Client: The target is a plasmid stabilization protein from Alphaproteobacteria: MPSVRYTRRARNDVDEIIEYIAHDNPSAAETFFHRLVGKFYDLAQSPLMGREHTEFGAEVRLLPFGNYIIFYRPETSGVIIVRVLHGARHLPAAFNSEG

The starting nanobody, numbered sequentially along the chain, is: QVQLQESGGGLVQAGDSLRLSCAASGRTFGATVVGWFRQAPGKEREFVAGIDLLDGSTHYADFVKGRFTISRDNVKNTVYLQMNSLKPEDTAVYYCAASFTSRGYRRPSAYAYWGQGTQVTVSS

Folding the sequences together gives this model.
């Protein structure tokens, strides 16, 4: 029973991405949402899949997902999603911003 | 495009229960939030309940006062509204709707897809 939890910032990141895609292409937003959530559950089942990058915080791991980077931490029963950011952004600055 | 279909409406007596269903046709809901709204004749469409499909959190209008429960079945791609202790004031067409954002989930304008509605009539 692996679980996926979200920080406030990660929840907002997902809203921003989905809104951005949906503005021009609702069908693409639907597809992207489904794929993204599926990847979150893949991570919950295999929490060590991403590479560790402790410069972003203790136990923080990164997994590429298309043009985005998923930042997460393993938890006892799954993962917590910390941020979801576009890979072209300056990641240290973007990671620490409110979004 | 996601198509939503409500079912489960009907004529009941005050105090009775009904369970409404909102099924998404084809693929999944493909959305961040599913909400239930209702509209009585001559009134504006008003928020009843919502469920965040990402984190599972639920939200209710104040008039619900614990009488209604929103839930989902991911296998059937269906969202439910269990309505208990129905009152004549609950008489309305009930709509389910889907949104790509959790922001403004209480406002009809935040929702991209709407069902055709199901009539609920509660007689005294």
């Amino acid at each position: 029973m692996p679980s996926v939890r979200y920080t406030r910032r990660a929840r907002n990141d997902v809203d921003e991405i989905i809104e951005y895609i949906a503005h021009d292409n609702p069908s693409a937003a639907e597809t992207f949402f489904h794929r993204l959530v599926g990847k979150f559950y893949d991570l919950a089942q295999s929490p060590l899949m991403g590479r560790e990058h402790t410069e972003f915080g203790a136990e923080v791991r990164l997994l590429p997902f298309g043009n985005y980077i998923i930042f997460y931490r393993p938890e006892t029963s799954g993962v917590i999603i910390v941020r979801v950011l576009h890979g072209a952004r300056h990641l240290p600055a973007a990671f620490n911003s409110e979004g | 495009q996601v198509q939503l279909q409500e079912s489960g409406g009907g004529l009941v007596q005050a105090g009775d229960s009904l369970r409404l269903s909102c099924a998404a046709s084809g693929r999944t809901f493909g959305a961040t939030v599913v909400g239930w709204f209702r509209q009585a004749p001559g009134k504006e469409r008003e928020f009843v309940a919502g469920i965040d499909l990402l984190d599972g959190s639920t939200h209710y209008a104040d008039f619900v006062k614990g009488r209604f429960t929103i839930s989902r079945d991911n296998v059937k791609n269906t969202v439910y509204l269990q309505m208990n202790s129905l009152k004549p004031e609950d008489t309305a067409v009930y709509y389910c709707a889907a949104s790509f954002t959790s922001r403004g989930y209480r406002r009809p304008s935040a929702y991209a897809y709407w069902g055709q509605g199901t009539q609920v009539t509660v007689s005294s």

Consultant: Every structure and binding outcome here comes from computation rather than measurement.

Client: Is T32I predicted to make the nanobody a weaker binder?

Consultant: Yes, a weaker one. Thr32 in CDR1 only grazes the target's Arg11, Asp15, Ile18 and Phe33. Isoleucine has no reliable placement, so its contacts are unknown, but losing a hydroxyl beside charged residues may be unfavorable.

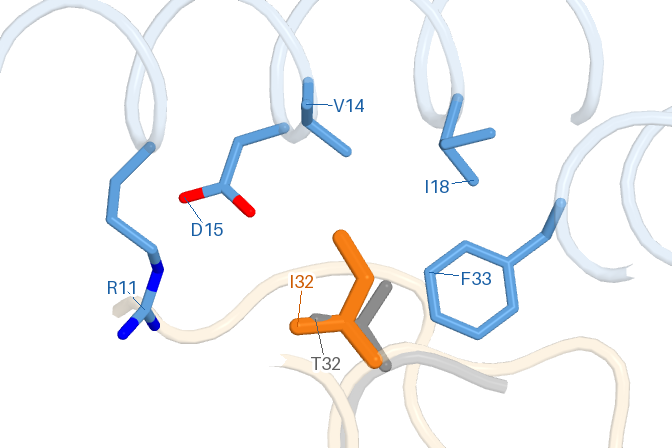
T32I near target Arg11, Asp15, Ile18 and Phe33, with the old side chain gray, the new one orange and target residues blue. The close-ups each come from a single predicted structure, whose polar contacts are dashed; only those that persist from model to model count as bonds in the text.

Client: Is L54W tolerated without loss of predicted affinity?

Consultant: No, much of it is lost. Leu54 in CDR2 nestles against the target's Tyr6, Arg11, Val14 and Phe33. With tryptophan the binding arrangement becomes uncertain, probably because its large, rigid ring cannot fit where leucine does.

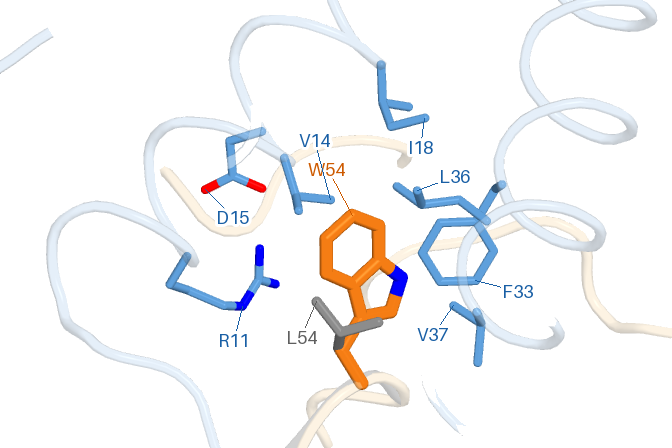
L54W laid onto the earlier pose, near target Arg11, Val14 and Phe33.

Client: Say we engineer in T28N, T32H and G104N. Gain, loss or no real change in modelled binding?

Consultant: A large loss. In CDR1, Thr28 rests on the target's His34 and Thr32 makes only light contact, while Gly104 in CDR3 has no steady partner. The variant has no dependable pose, and the blame cannot be divided among the three.

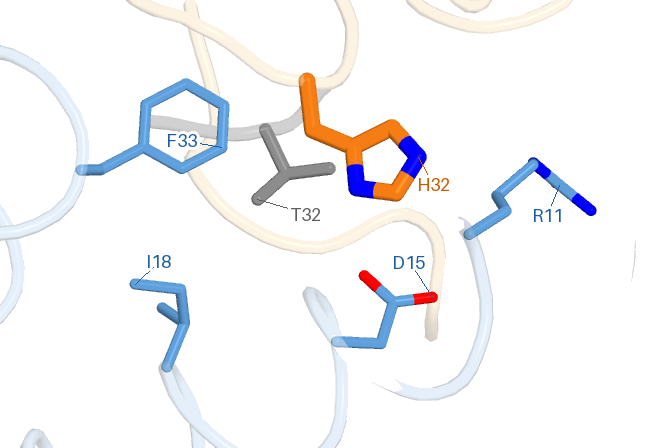
T32H near target Arg11, Asp15, Ile18 and Phe33.

Client: Does S102F give the target a stronger predicted partner than the best design so far?

Consultant: No, a far weaker one. Ser102 in CDR3 hydrogen-bonds to the target's Asp15 through both backbone and side chain. Phenylalanine leaves the pose unresolved. It has no hydroxyl to offer, and its bulk may also displace the backbone.

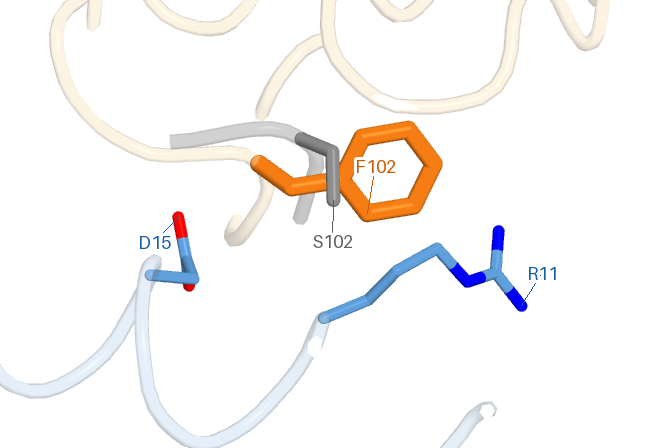
S102F beside target Arg11 and Asp15.

Client: Is the variant with A31S, T32F and V33T expected to bind less well?

Consultant: Yes, less well. In CDR1, Ala31 and Thr32 both brush the target's Phe33, and Val33 has no lasting contact. No trustworthy arrangement emerges for the variant, so the contacts do not identify a cause.

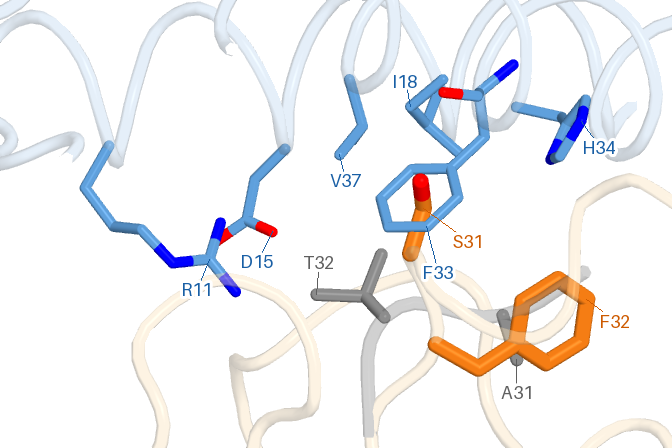
T32F and A31S laid onto the earlier pose, near target Asp15, Ile18 and Phe33.

Client: Is A31L deleterious to predicted binding?

Consultant: Yes, severely. Ala31 just reaches the target's Phe33, so a larger hydrophobic group might seem useful, yet the leucine variant cannot be placed with confidence. Its branched shape may fit poorly here.

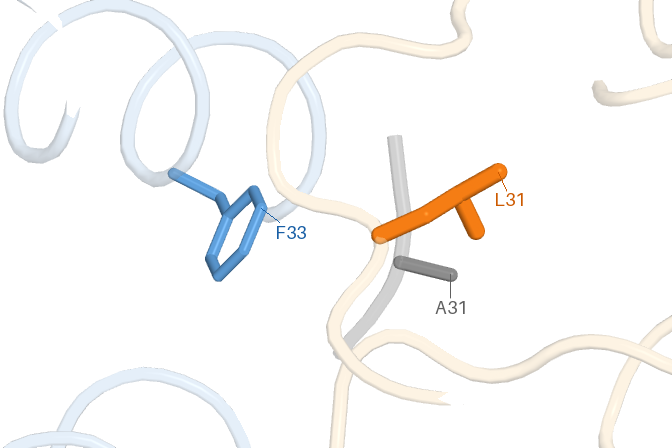
A31L laid onto the earlier pose, beside target Phe33.

Client: Would G30A weaken modelled binding?

Consultant: Yes, it weakens it. Gly30 in CDR1 skims the target's Glu30. Alanine packs against that residue, but the binder's Phe100 loses contact with the target's Ala29. Even a methyl group may shift the fit at a cost elsewhere.

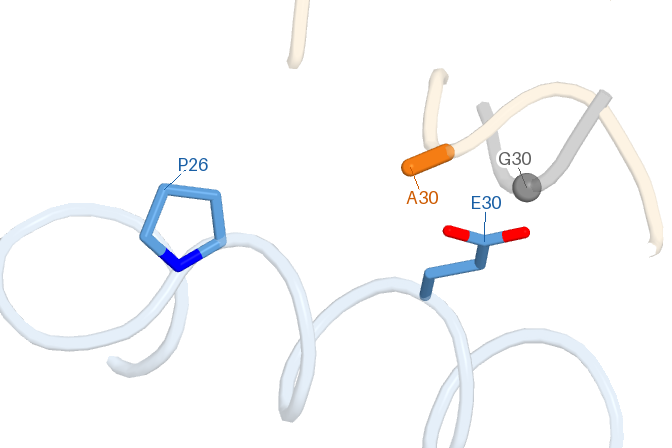
G30A near target Pro26 and Glu30.

Client: Can the binder take F100I and keep its predicted affinity?

Consultant: No, affinity falls. Phe100 in CDR3 spans the target's Ile18, Ala22, Pro26 and Ala29. Isoleucine keeps Ile18 and Ala29 and adds Glu30, but misses Ala22 and Pro26, suggesting that a flat ring covers this patch better. The binder's Ser102 gains a hydrogen bond to target Arg11, while its Leu54 loses target Val14.

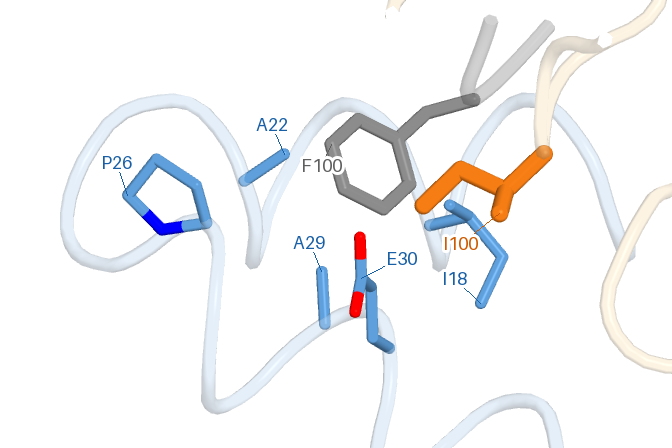
F100I among target Ile18, Ala22, Pro26, Ala29 and Glu30.

Client: Suppose we introduce S102I. Does computed binding rise, fall or hold?

Consultant: It falls, and the pose is in doubt. Like phenylalanine, isoleucine cannot replace the side-chain hydrogen bond from Ser102 to the target's Asp15. That carboxylate appears to favor a small polar neighbor.

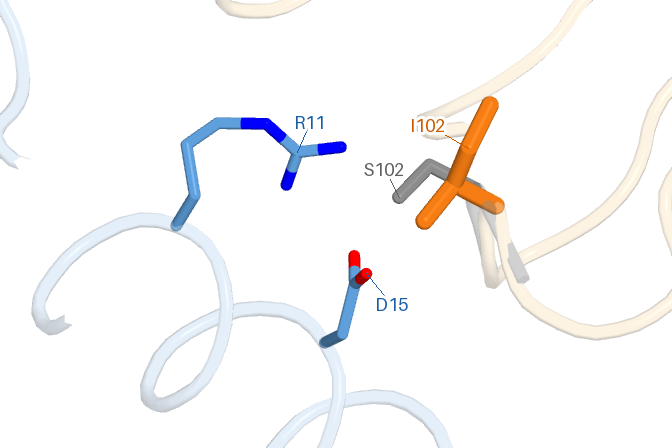
S102I beside target Arg11 and Asp15.

Client: Is G30E expected to make a stronger partner for the target?

Consultant: No, a weaker one, with no reliable pose. Replacing Gly30 puts a negative charge near the target's Glu30, so repulsion is plausible. Since neutral alanine also does worse, glycine's small size or flexibility may matter too.

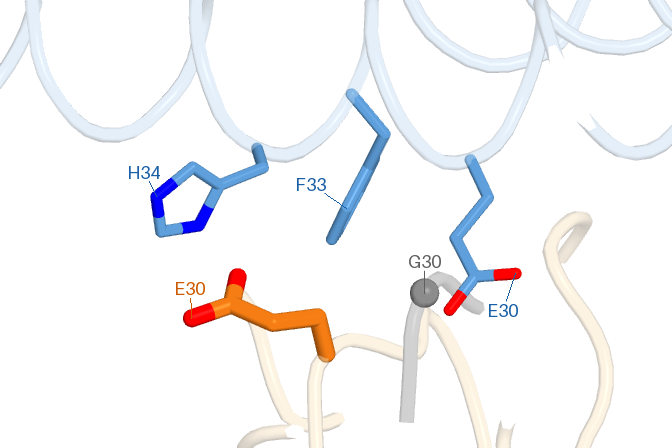
G30E near target Glu30, Phe33 and His34.

Client: Is the T101S variant predicted to bind less well than the best design so far?

Consultant: No, it binds better and becomes the best design so far. At this CDR3 position, serine keeps threonine's hydrogen bond and packing with the target's Glu19. The binder's Thr32 now packs against target Ile18, and its Arg103 gains a salt bridge to target Asp15. Shedding a methyl group may let the loops settle closer.

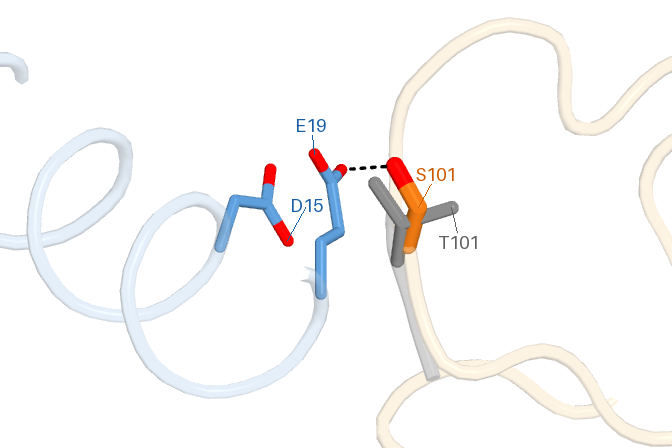
T101S beside target Asp15 and Glu19.

Client: With Ser101 in place, does F100K harm modelled binding?

Consultant: Yes, greatly. Phe100 here lies across the target's Ile18, Ala22, Pro26, Ala29 and Glu30, whereas lysine yields no credible placement. Despite the nearby acid, a flexible charged chain probably suits this mostly nonpolar patch poorly.

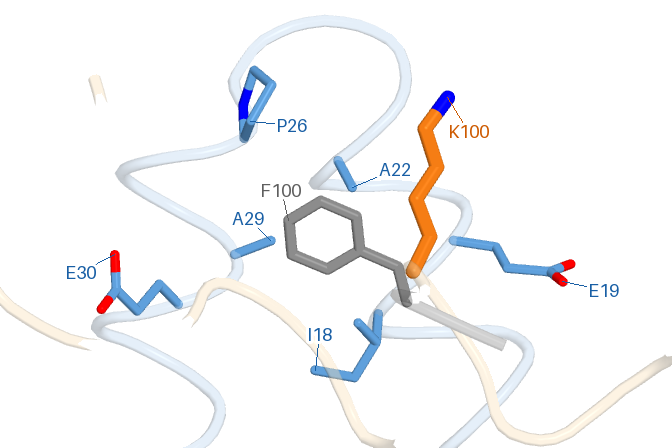
F100K near target Ile18, Ala22, Pro26, Ala29 and Glu30.

Client: Do T32R, F100H and Y113R together make a weaker binder in the predictions?

Consultant: Not weaker; stronger, in fact, and all three carry forward. Thr32 packs on the target's Ile18 and Phe33. Arg32 keeps Phe33 and adds a salt bridge to Asp15 and a hydrogen bond to the Arg11 backbone. His100 retains ring contact with target Ile18, Ala22 and Pro26, but gives up Ala29 and Glu30. In CDR3, Tyr113's hydrogen bond to target Glu30 gives way to a faint touch from arginine. The new charge pairing is suggestive, but no single substitution can take the credit.

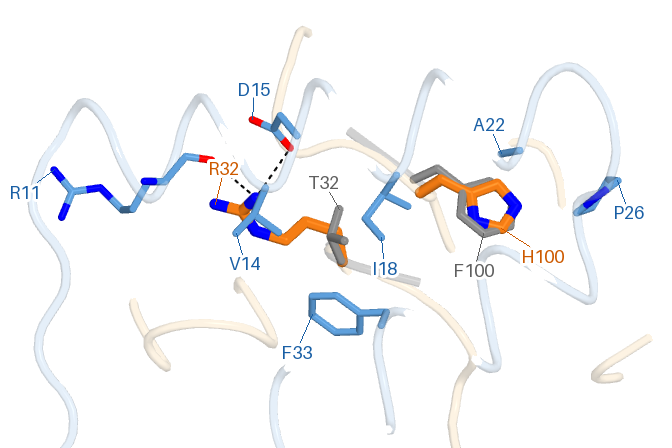
F100H and T32R with target Arg11, Asp15, Ile18, Ala22, Pro26 and Phe33.

Client: Are A31I, R32D and S102I tolerated without loss of computed affinity?

Consultant: No, the loss is large and the pose uncertain. Ala31 has only slight contact with the target's Phe33, but Arg32 and Ser102 both engage its Asp15. Reversing one partner's charge and removing the other's hydroxyl probably hurts, though the effects cannot be separated.

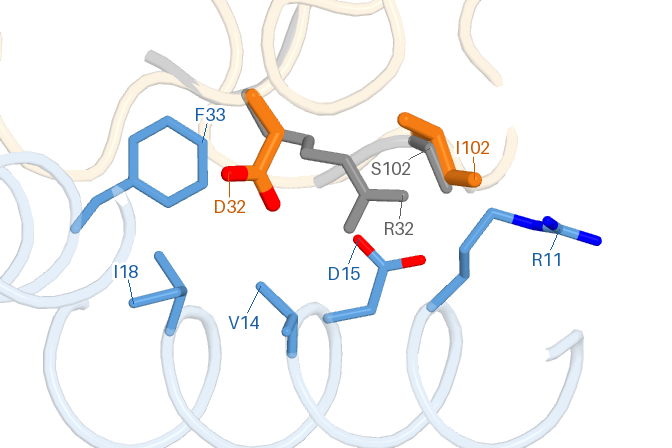
R32D and S102I laid onto the earlier pose, near target Arg11, Asp15 and Phe33.

Client: Say we combine L53G, S101E and S102I. Predicted gain, loss or no real change?

Consultant: A loss. Glu101 still packs against the target's Glu19, but like charges replace serine's hydrogen bond. Ile102 hardly reaches target Asp15, forfeiting both hydrogen bonds. In CDR2, position 53 stays marginal, grazing target Phe33 and now Val37. The binder's Arg27 and Leu54 gain hydrogen bonds to target Ser27 and Tyr6, respectively, but Leu54 loses Val14 and Phe40, and Arg32 loses its bond to the target's Arg11 backbone. Poorer pairing with the acids is a likely contributor.

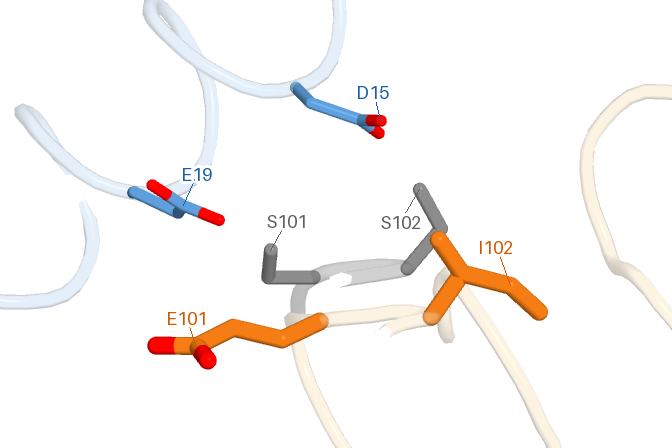
S101E and S102I beside target Asp15 and Glu19.

Client: Would R32F give the target a stronger modelled partner?

Consultant: No, a much weaker one, without a convincing pose. Phenylalanine might pack against the target's Phe33, but it cannot reproduce arginine's bonds to Asp15 and the Arg11 backbone. This lone substitution supports the inference that those polar contacts matter.

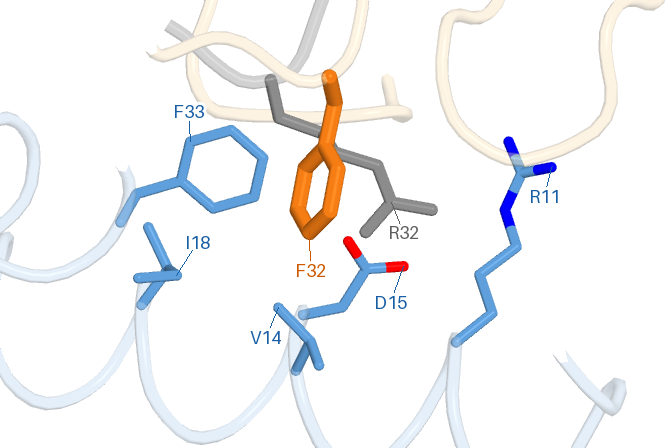
R32F near target Arg11, Asp15 and Phe33.

Client: Is the A31F variant expected to bind less well?

Consultant: No, it binds better and is now the best design so far. Where alanine brushes the target's Phe33, the new ring lies against its Glu30. The binder's His100 gains a hydrogen bond to that glutamate while leaving target Ile18, and its Ser101 gains one to target Asp15. Leucine's poor showing therefore does not rule out larger residues here. Either shape or the intervening substitutions could explain the difference.

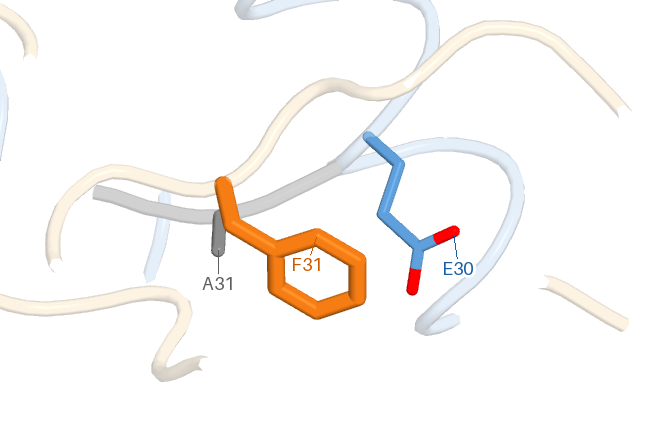
A31F beside target Glu30.

Client: Is the combination of G30D, D55G and S101N deleterious to predicted binding?

Consultant: Yes, strongly, and no dependable pose remains. Gly30 sits lightly against the target's Ala29, Glu30, Phe33 and His34, where aspartate risks repulsion from Glu30. Asp55 in CDR2 packs on target Tyr6 and forms a salt bridge with Arg11, both beyond a glycine's reach. Asparagine may also disturb Ser101's hydrogen bonds to target Asp15 and Glu19. Any of these could contribute.

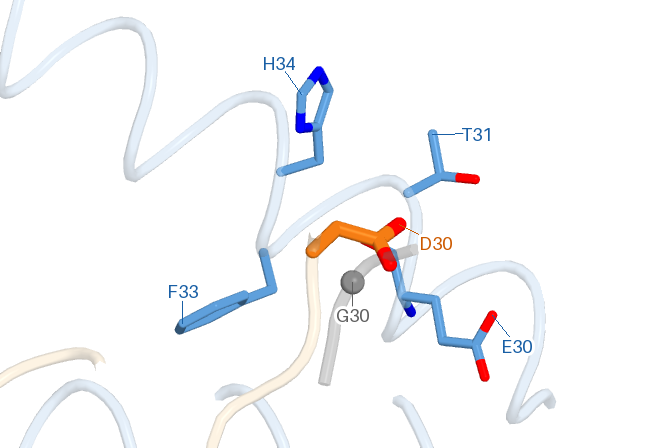
G30D near target Glu30, Thr31, Phe33 and His34.

Client: Which design comes out best overall?

Consultant: The one carrying A31F, T32R, F100H, T101S and Y113R. It is predicted to bind far better than the start, with a confidently modelled interface. Its sequence is: QVQLQESGGGLVQAGDSLRLSCAASGRTFGFRVVGWFRQAPGKEREFVAGIDLLDGSTHYADFVKGRFTISRDNVKNTVYLQMNSLKPEDTAVYYCAASHSSRGYRRPSAYARWGQGTQVTVSS

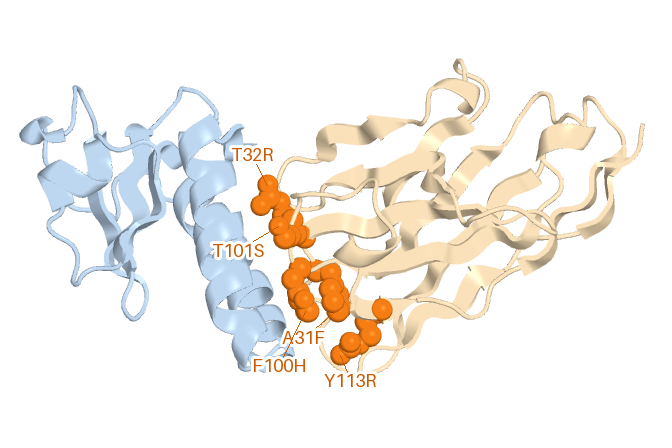
The whole final complex, with the target pale blue, the binder pale orange and side chains that differ from the start as orange spheres.

Client: What does this target want from a binder?

Consultant: The predictions favor hydrogen-bond donors and positive charges facing the acids on its helices. The binder's Arg32 and Ser102 engage target Asp15, Arg103 pairs with Glu19, and the small Ser101 bonds to both. The target's Glu30 takes salt bridges from the binder's Arg27 and Arg113, a hydrogen bond from His100 and packing from Phe31.

They also favor well-matched shapes: a ring at binder position 100 over the target's Ala22 and Pro26, glycine at 30, and leucine at 54 against the target's Tyr6, Arg11, Val14, Phe33 and Phe40. The binder's Asp55 complements target Arg11, and its Thr28 rests on target His34, though neither is varied alone.

They disfavor hydrophobic replacements at binder positions 32 and 102, tryptophan at 54, lysine or isoleucine at 100, and leucine at 31, at least in the starting design. Acidic side chains facing the target's acids are also best avoided, as at position 30 and, on evidence from combined substitutions only, at 32 and 101.